Side-chain substitutions in a minibinder against a bacterial thioesterase

The starting design was an 88-residue helical minibinder that lay across the beta strands and neighbouring loops of a bacterial thioesterase. All structures and binding effects described here were predicted by computation, and none was measured in an experiment.

Target sequence: MDLAATLTFTVTDDDTAVAVGSGSLPVLGTPRLLAWCEAATCAAIDPTLADGSTSVGTRIQFEHLAASPVGAEVEVTATASYADGRLVRFVVAARHGHGGKVVASGEVTRVVVDAERFLGRL

Starting design: QHVTLDDLRAALARFRRSGSFADFEAFAAATSQFTRQLRAAYLELDRQNGGGDLDVTDADERAFDRAHDQAQALNIQSFRLFLELKRQ

Computed backbone of the complex, before any changes:
Amino acid sequence: MDLAATLTFTVTDDDTAVAVGSGSLPVLGTPRLLAWCEAATCAAIDPTLADGSTSVGTRIQFEHLAASPVGAEVEVTATASYADGRLVRFVVAARHGHGGKVVASGEVTRVVVDAERFLGRL
Amino acid sequence: QHVTLDDLRAALARFRRSGSFADFEAFAAATSQFTRQLRAAYLELDRQNGGGDLDVTDADERAFDRAHDQAQALNIQSFRLFLELKRQ
């Protein structure tokens, strides 16, 4: 029952704030970093899901605490901190390298849903 | 509300003693509040250091990282216990 995952990314020109439209600087964009953190929550929860089930993000609290230049290696972790039924909340963090400084910290809540039912309600 | 690391330790101890979902939930809420406070304090130190360029002193950075890591270690212990109790 391992509800945790670690992913590692290298910042490219396509990941910058200017590239993703979230600012004017050529440093890792906050929306992209958050997407990497969500990817880690998916990596953590997906092995536990039954066929036809997925999860959706519902609540996010997130602080981007330091800039990351193009070429920086960013390690992202997601670790489950709370669960109740279909709801699982993860602590997420990003660091420059393993054991490096924390450059982002937050929480992501995911809810397990049936994929066809979820899409059918749109 | 200001939550300290000692408050987290006390909440975890209560959960360990009771094994109740309510105490697990209270610990999770306290940890969430602690890390929100920690991030807010970090950003305030950044502002005081001359302009919000997302850089703080090395000492402040290490203190933040240490507190963050200590809270995360308690969080891991709590969720591990929660999973063990669900198996029973």

The binder's second helix gathered Phe21, Phe24, Glu25 and Ala28 around target Tyr82. Its third helix set Phe79 against target Leu3 and residues 80 to 83, and made polar contacts with target Thr79, Arg95, Val102 and Ser105. Near the loop joining these helices, binder Tyr42, Leu43, Leu54 and Phe64 surrounded target Leu65. Each step altered the current lead, the best binder up to that point, which was initially the starting design.

1. Phe79Gly removed the ring lying against target Leu3 and residues 80 to 83, while Leu83Phe enlarged a side chain that grazed target Met1. Computed binding went down sharply, and no reliable pose emerged. Loss of the ring's packing was the likely cause, although the two substitutions were not separated.

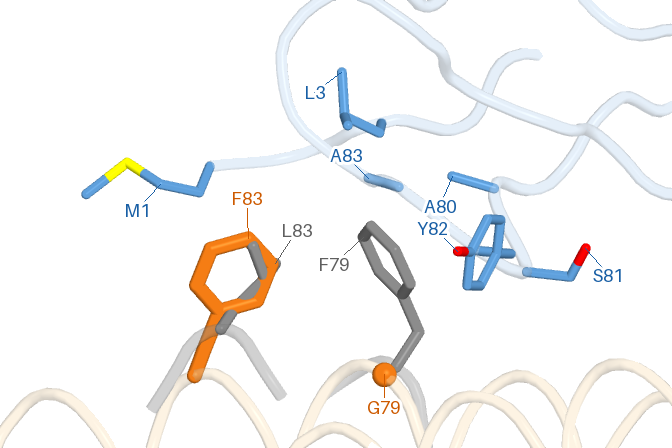
Phe79Gly and Leu83Phe on the earlier pose, near target Met1, Leu3 and Tyr82, with old side chains gray, new ones orange and target residues blue. In every panel, a dashed line is a polar contact in that particular model; the discussion ignores those that don't recur across predictions.

2. Arg39Lys changed a residue that touched target Glu63 and hydrogen-bonded to target Ser105, and Phe79Gln replaced the ring beside target Leu3. The pair sent computed binding far down, leaving the binder's placement uncertain. Lysine keeps the charge but has less hydrogen-bonding reach, and glutamine lacks a broad nonpolar face, so either could have contributed.

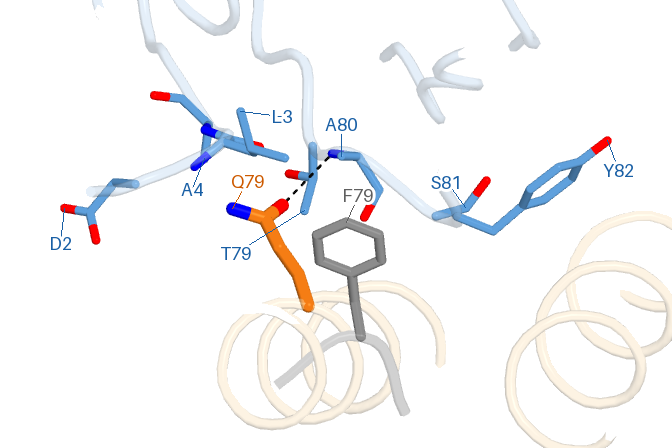
Phe79Gln beside target Leu3, Ala80, Ser81 and Tyr82.

3. Ala28Ser added a hydroxyl against target Tyr82, and Leu83Lys put a charge where leucine had brushed target Met1. Computed binding fell steeply. Binder Ser28 still met the tyrosine and gained a hydrogen bond to the backbone of target Ser81. Binder Arg39 traded its hydrogen bond to target Ser105 for a salt bridge with target Glu63, and binder Arg36 left target Gln61. Burying a hydroxyl may have been costly, but the contacts did not clearly explain so large a fall.

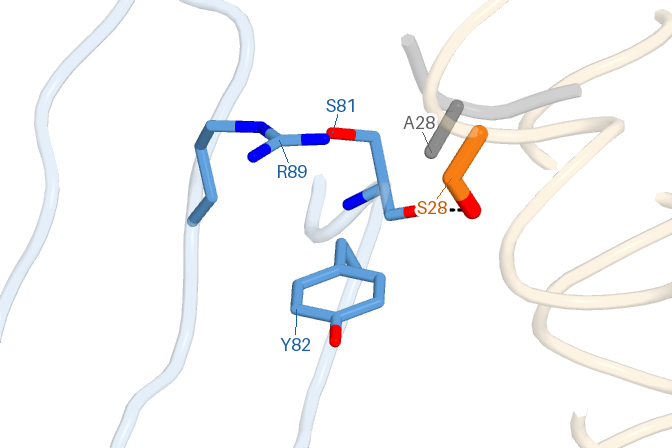
Ala28Ser with target Ser81, Tyr82 and Arg89.

4. Phe24Ser exchanged a ring resting on target Tyr82 for a small polar group. A large drop in computed binding followed, with no dependable pose. The ring probably helped to enclose the tyrosine and may also have braced the binder's helices.

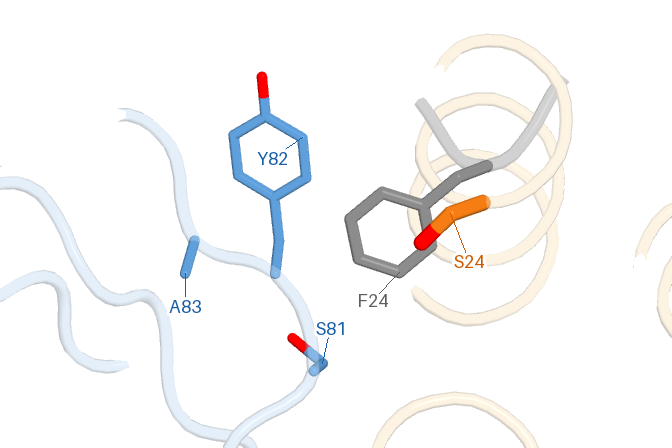
Phe24Ser near target Ser81, Tyr82 and Ala83.

5. Asp53Phe placed a ring at a loop position that had no steady contact with the target. Computed binding stayed about level. The phenylalanine lay against target Leu65, Ala66 and Ala67, but the added contact brought no clear benefit, and the substitution was not kept.

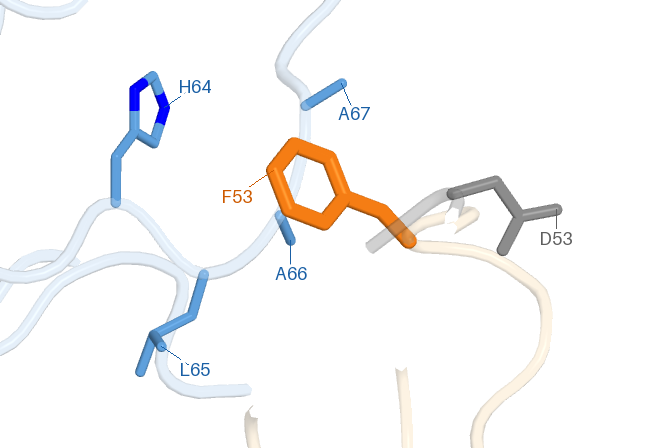
Asp53Phe by target residues 64 to 67, with the old binder laid onto the new pose.

6. Asp65Ile replaced a residue hydrogen-bonded to the backbone of target Val102. Computed binding went down a long way. Isoleucine touched the valine, while binder Glu61 took over the backbone bond and lost its salt bridge with target Lys101. Nonpolar contact apparently could not make up for the original polar arrangement.

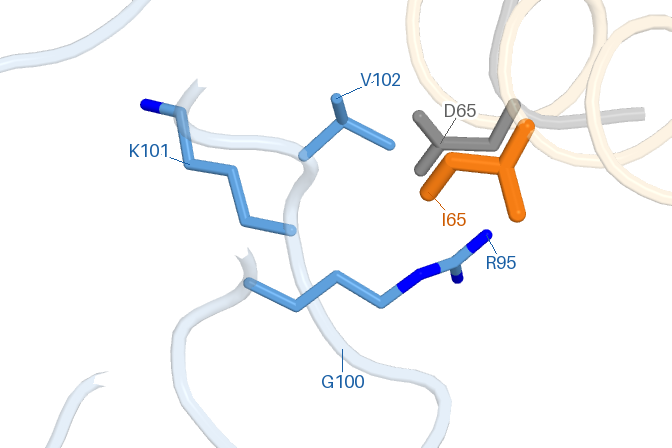
Asp65Ile among target Arg95, Gly100, Lys101 and Val102.

7. Phe79Val, made alone, shortened the side chain spanning target Leu3 and residues 80 to 83. Computed binding dropped heavily, and the complex could not be modelled with confidence. Valine is also nonpolar, so the site seemed to need size and shape as well as hydrophobicity.

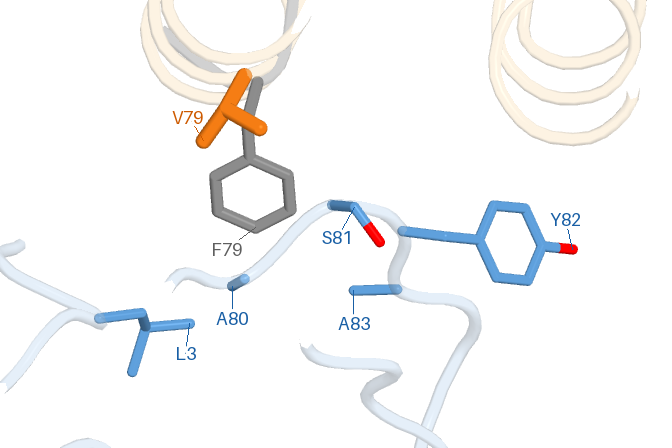
Phe79Val on the earlier pose, with target Leu3 and residues 80 to 83.

8. Tyr42Phe removed the hydroxyl from a ring touching target Leu65, and Arg87Gln neutralized a residue that only just reached target Met1. Computed binding hardly moved. The ring kept its contact and the glutamine made no steady one, suggesting that neither the hydroxyl nor the charge mattered much.

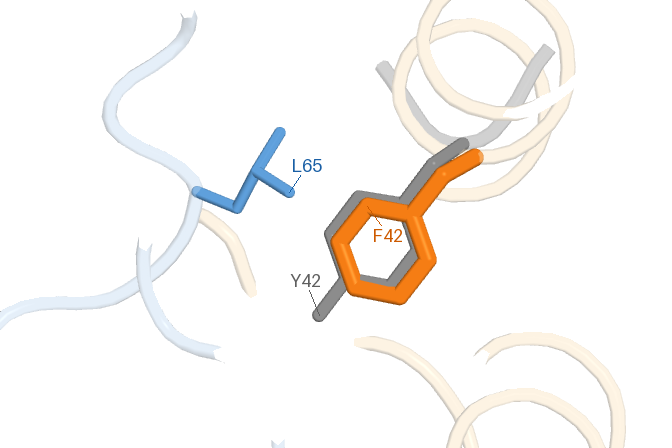
Tyr42Phe against target Leu65.

9. Asp65Ala took away the carboxylate by the backbone of target Val102, and Phe79Ser took away the ring by target Leu3. Computed binding plunged, and no trustworthy pose remained. Both positions had been sensitive to single substitutions, so both losses may have counted.

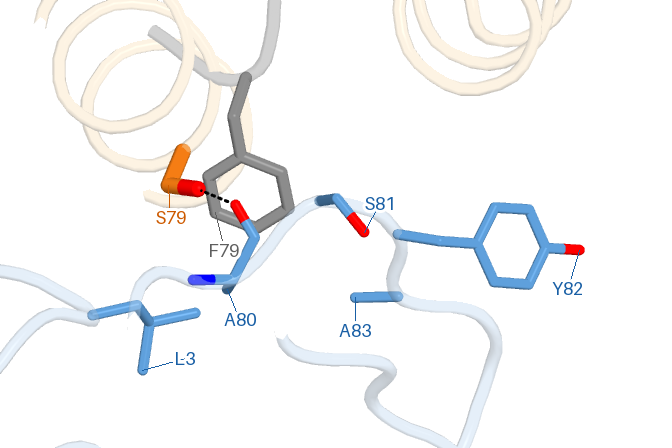
Phe79Ser facing target Leu3 and residues 80 to 83.

10. Tyr42Phe was next made by itself, again at the contact with target Leu65. Computed binding was essentially unchanged, so the starting design remained the current lead. The ring held its place, which again suggested a dispensable hydroxyl. Hydrogen bonds from binder Arg39 to target Ser105 and from binder Gln72 to target Thr79 disappeared without evident cost.

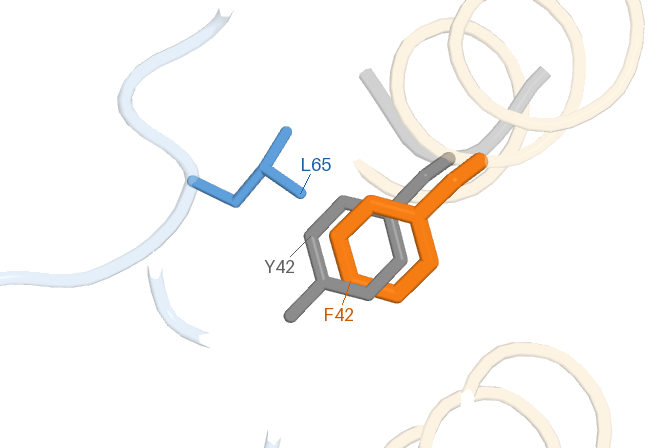
Tyr42Phe and the neighbouring target Leu65.

11. Leu54Gly stripped the side chain from a loop residue that leaned on target Leu65. Computed binding went up, and this variant became the current lead. Glycine only skimmed the target leucine, and binder Glu61 lost its packing against target Lys101 while keeping the salt bridge. Contacts did not explain the gain, though glycine's backbone freedom may have let the loop relax.

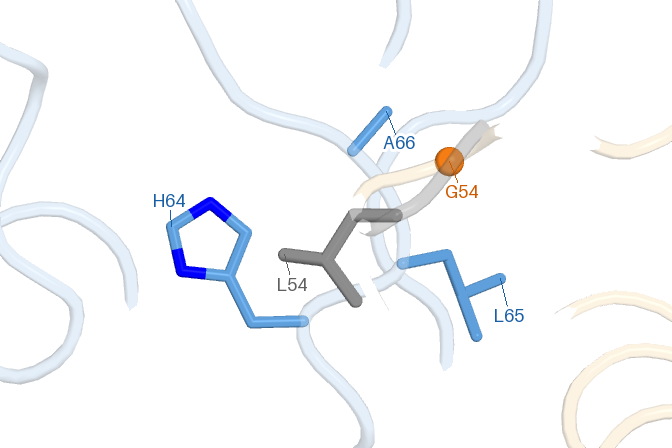
Leu54Gly alongside target His64, Leu65 and Ala66.

12. Asn75Phe put a large ring where a small amide had rested on target Ser81. Computed binding sank far below that of the current lead, with no well-defined pose. There was probably too little room for the ring between helix and strand.

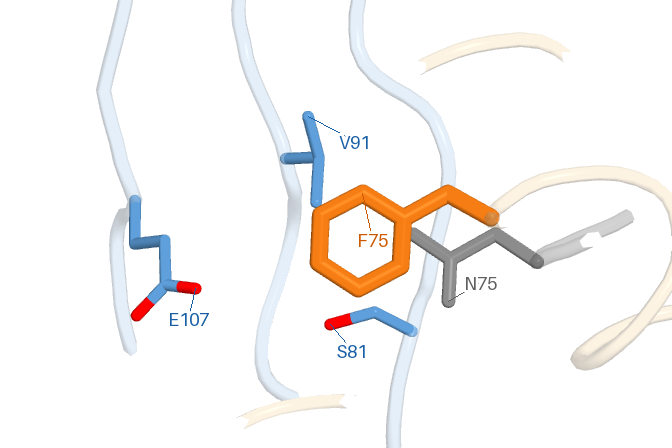
Asn75Phe with target Ser81, Val91 and Glu107.

13. Glu61Gln removed the charge from the binder's salt bridge with target Lys101. Computed binding rose, and the substitution was carried forward with Leu54Gly. Glutamine lay against the lysine, binder Gly54 formed a backbone-to-backbone hydrogen bond with target Leu65, binder Arg39 hydrogen-bonded to target Gln61, and binder Arg80 reached target Asp2. Exposed salt bridges are often worth little in water, and this wider settling plausibly outweighed the loss.

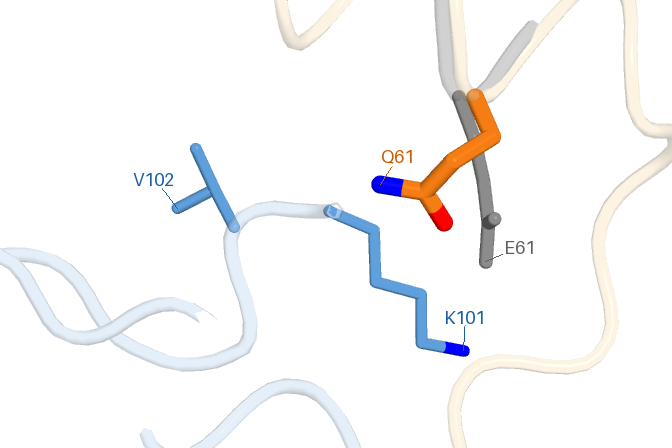
Glu61Gln next to target Lys101 and Val102.

14. Asn75Leu swapped the amide on target Ser81 for a somewhat larger, nonpolar side chain. Computed binding went down. Leucine kept that contact and added one with target Val91. Together with the phenylalanine result, this suggested a position suited to something compact and polar.

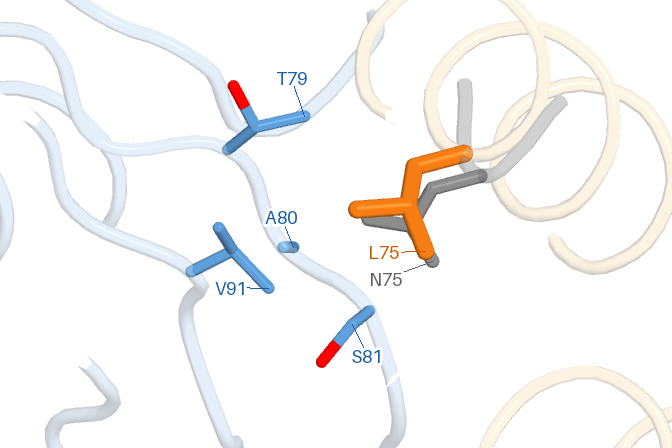
Asn75Leu near target Thr79, Ala80, Ser81 and Val91.

15. Phe79Ile introduced a branched aliphatic group in place of the ring covering target Leu3 and residues 80 to 83. The result was lower computed binding. Isoleucine reached only target Ala80, although binder Leu83 now touched target Leu3. Like the smaller replacements, it presumably could not cover the patch as the flat ring had.

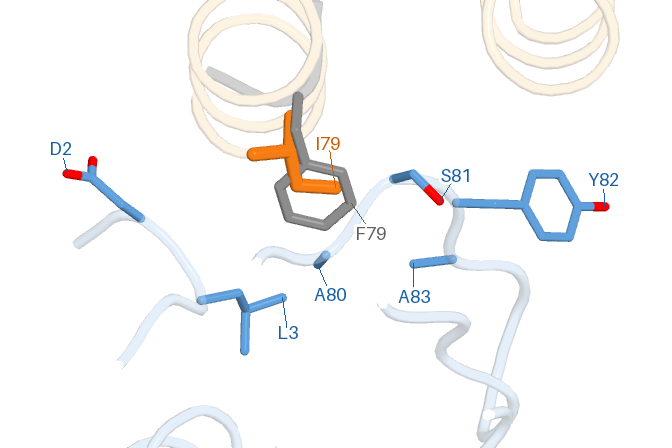
Phe79Ile with target Asp2, Leu3 and residues 80 to 83.

16. Ile76Lys brought a charge to a position in contact with target Thr79. Computed binding held roughly steady, and isoleucine was retained. Lysine preserved the contact, perhaps through its hydrocarbon stem, while binder Arg36 and Arg39 lost their contacts with target Gln61.

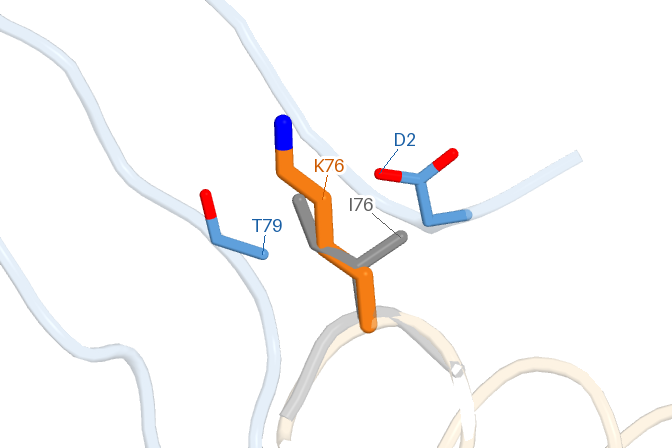
Ile76Lys beside target Asp2 and Thr79.

17. Glu25Ile replaced a glutamate that touched and hydrogen-bonded to target Tyr82 but sat near the like charge of target Asp84. Computed binding declined. Isoleucine still touched the tyrosine, but the hydrogen bond was gone and binder Phe21 lost its contact with that ring. These losses apparently exceeded any relief from repulsion.

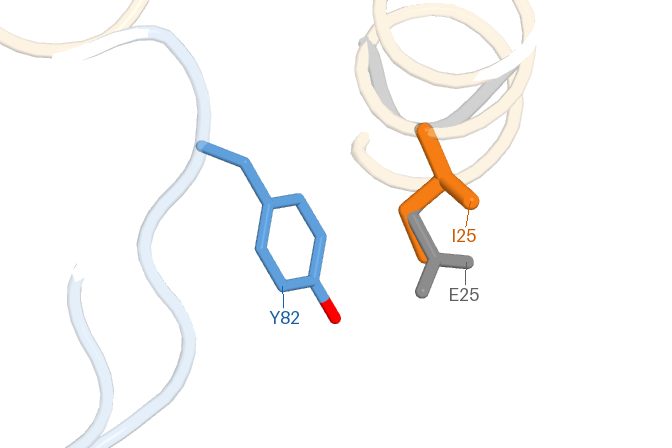
Glu25Ile against target Tyr82.

18. Thr35Phe changed a helix residue with no steady target contact, and Asp53Phe changed a loop residue that by now brushed target Leu65, Ala66 and Ala67. Computed binding went up, and both joined the current lead. Binder Phe35 met target Val91, binder Phe53 covered target residues 64 to 67, and binder Leu83 gained contact with target Asp2. Asp53Phe had been neutral in step 5, so the gain could have come from Thr35Phe, from the pair, or from a better fit of the loop ring beside binder Gly54.

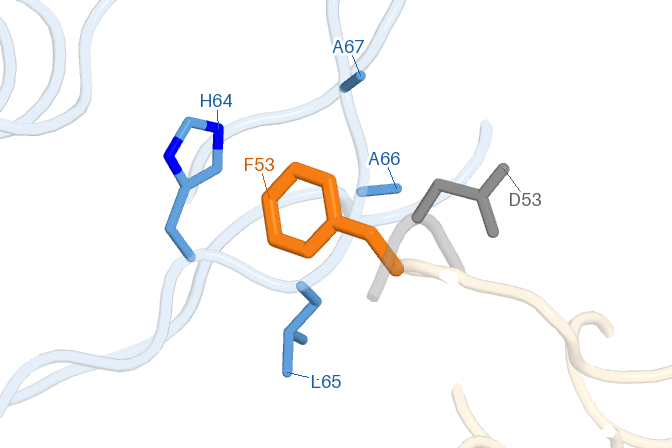
Asp53Phe with target His64, Leu65, Ala66 and Ala67.

19. Thr31Leu altered a residue without a steady target partner, while Gln72Met replaced one that hydrogen-bonded to target Thr79 and touched target Val91. Computed binding showed little change, and neither was kept. Leucine grazed target Ser81 and Val91, and methionine lay against target Thr79 and Val91, so packing may have offset the lost hydrogen bond.

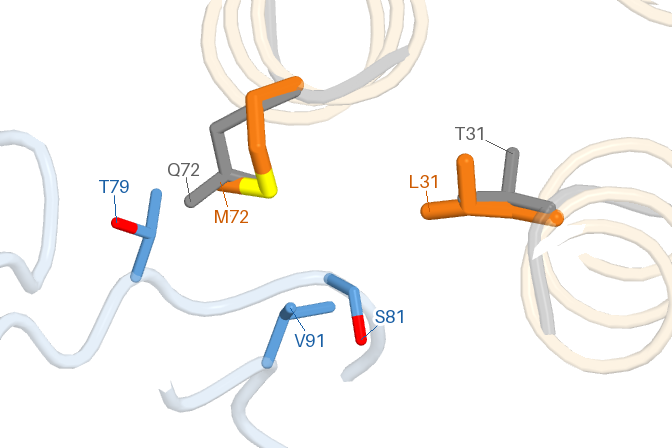
Gln72Met and Thr31Leu around target Thr79, Ser81 and Val91.

The best design came from step 18 and carried Thr35Phe, Asp53Phe, Leu54Gly and Glu61Gln. Its computed binding stood far above that of the starting design, and its interface was predicted with confidence.

Final design: QHVTLDDLRAALARFRRSGSFADFEAFAAATSQFFRQLRAAYLELDRQNGGGFGDVTDADQRAFDRAHDQAQALNIQSFRLFLELKRQ

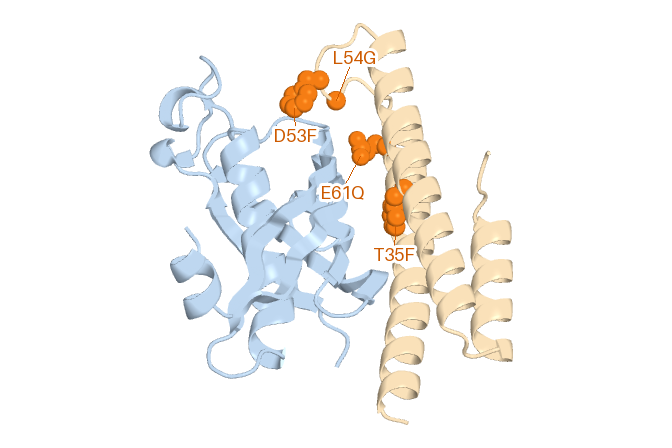
The whole final complex, with the target pale blue, the binder pale orange and side chains that differ from the start as orange spheres.

The predictions favored a binder that enclosed target Tyr82 and its strand, with phenylalanines at binder positions 24 and 79 and a hydrogen-bonding glutamate at 25. Alanine was the safer choice at binder position 28, although it was never changed alone. Along the third helix they favored a compact asparagine at 75, an aspartate at 65 for the backbone of target Val102, and neutral glutamine at 61. Around target Leu65, either tyrosine or phenylalanine served at binder position 42, and glycine was preferred at 54. Phenylalanines at binder positions 35 and 53 were favored as a pair. The changes to avoid in the binder were shrinking the rings at 24 and 79, adding nonpolar bulk at 75, and trading the hydrogen bonds at 25 and 65 for hydrophobic contact alone.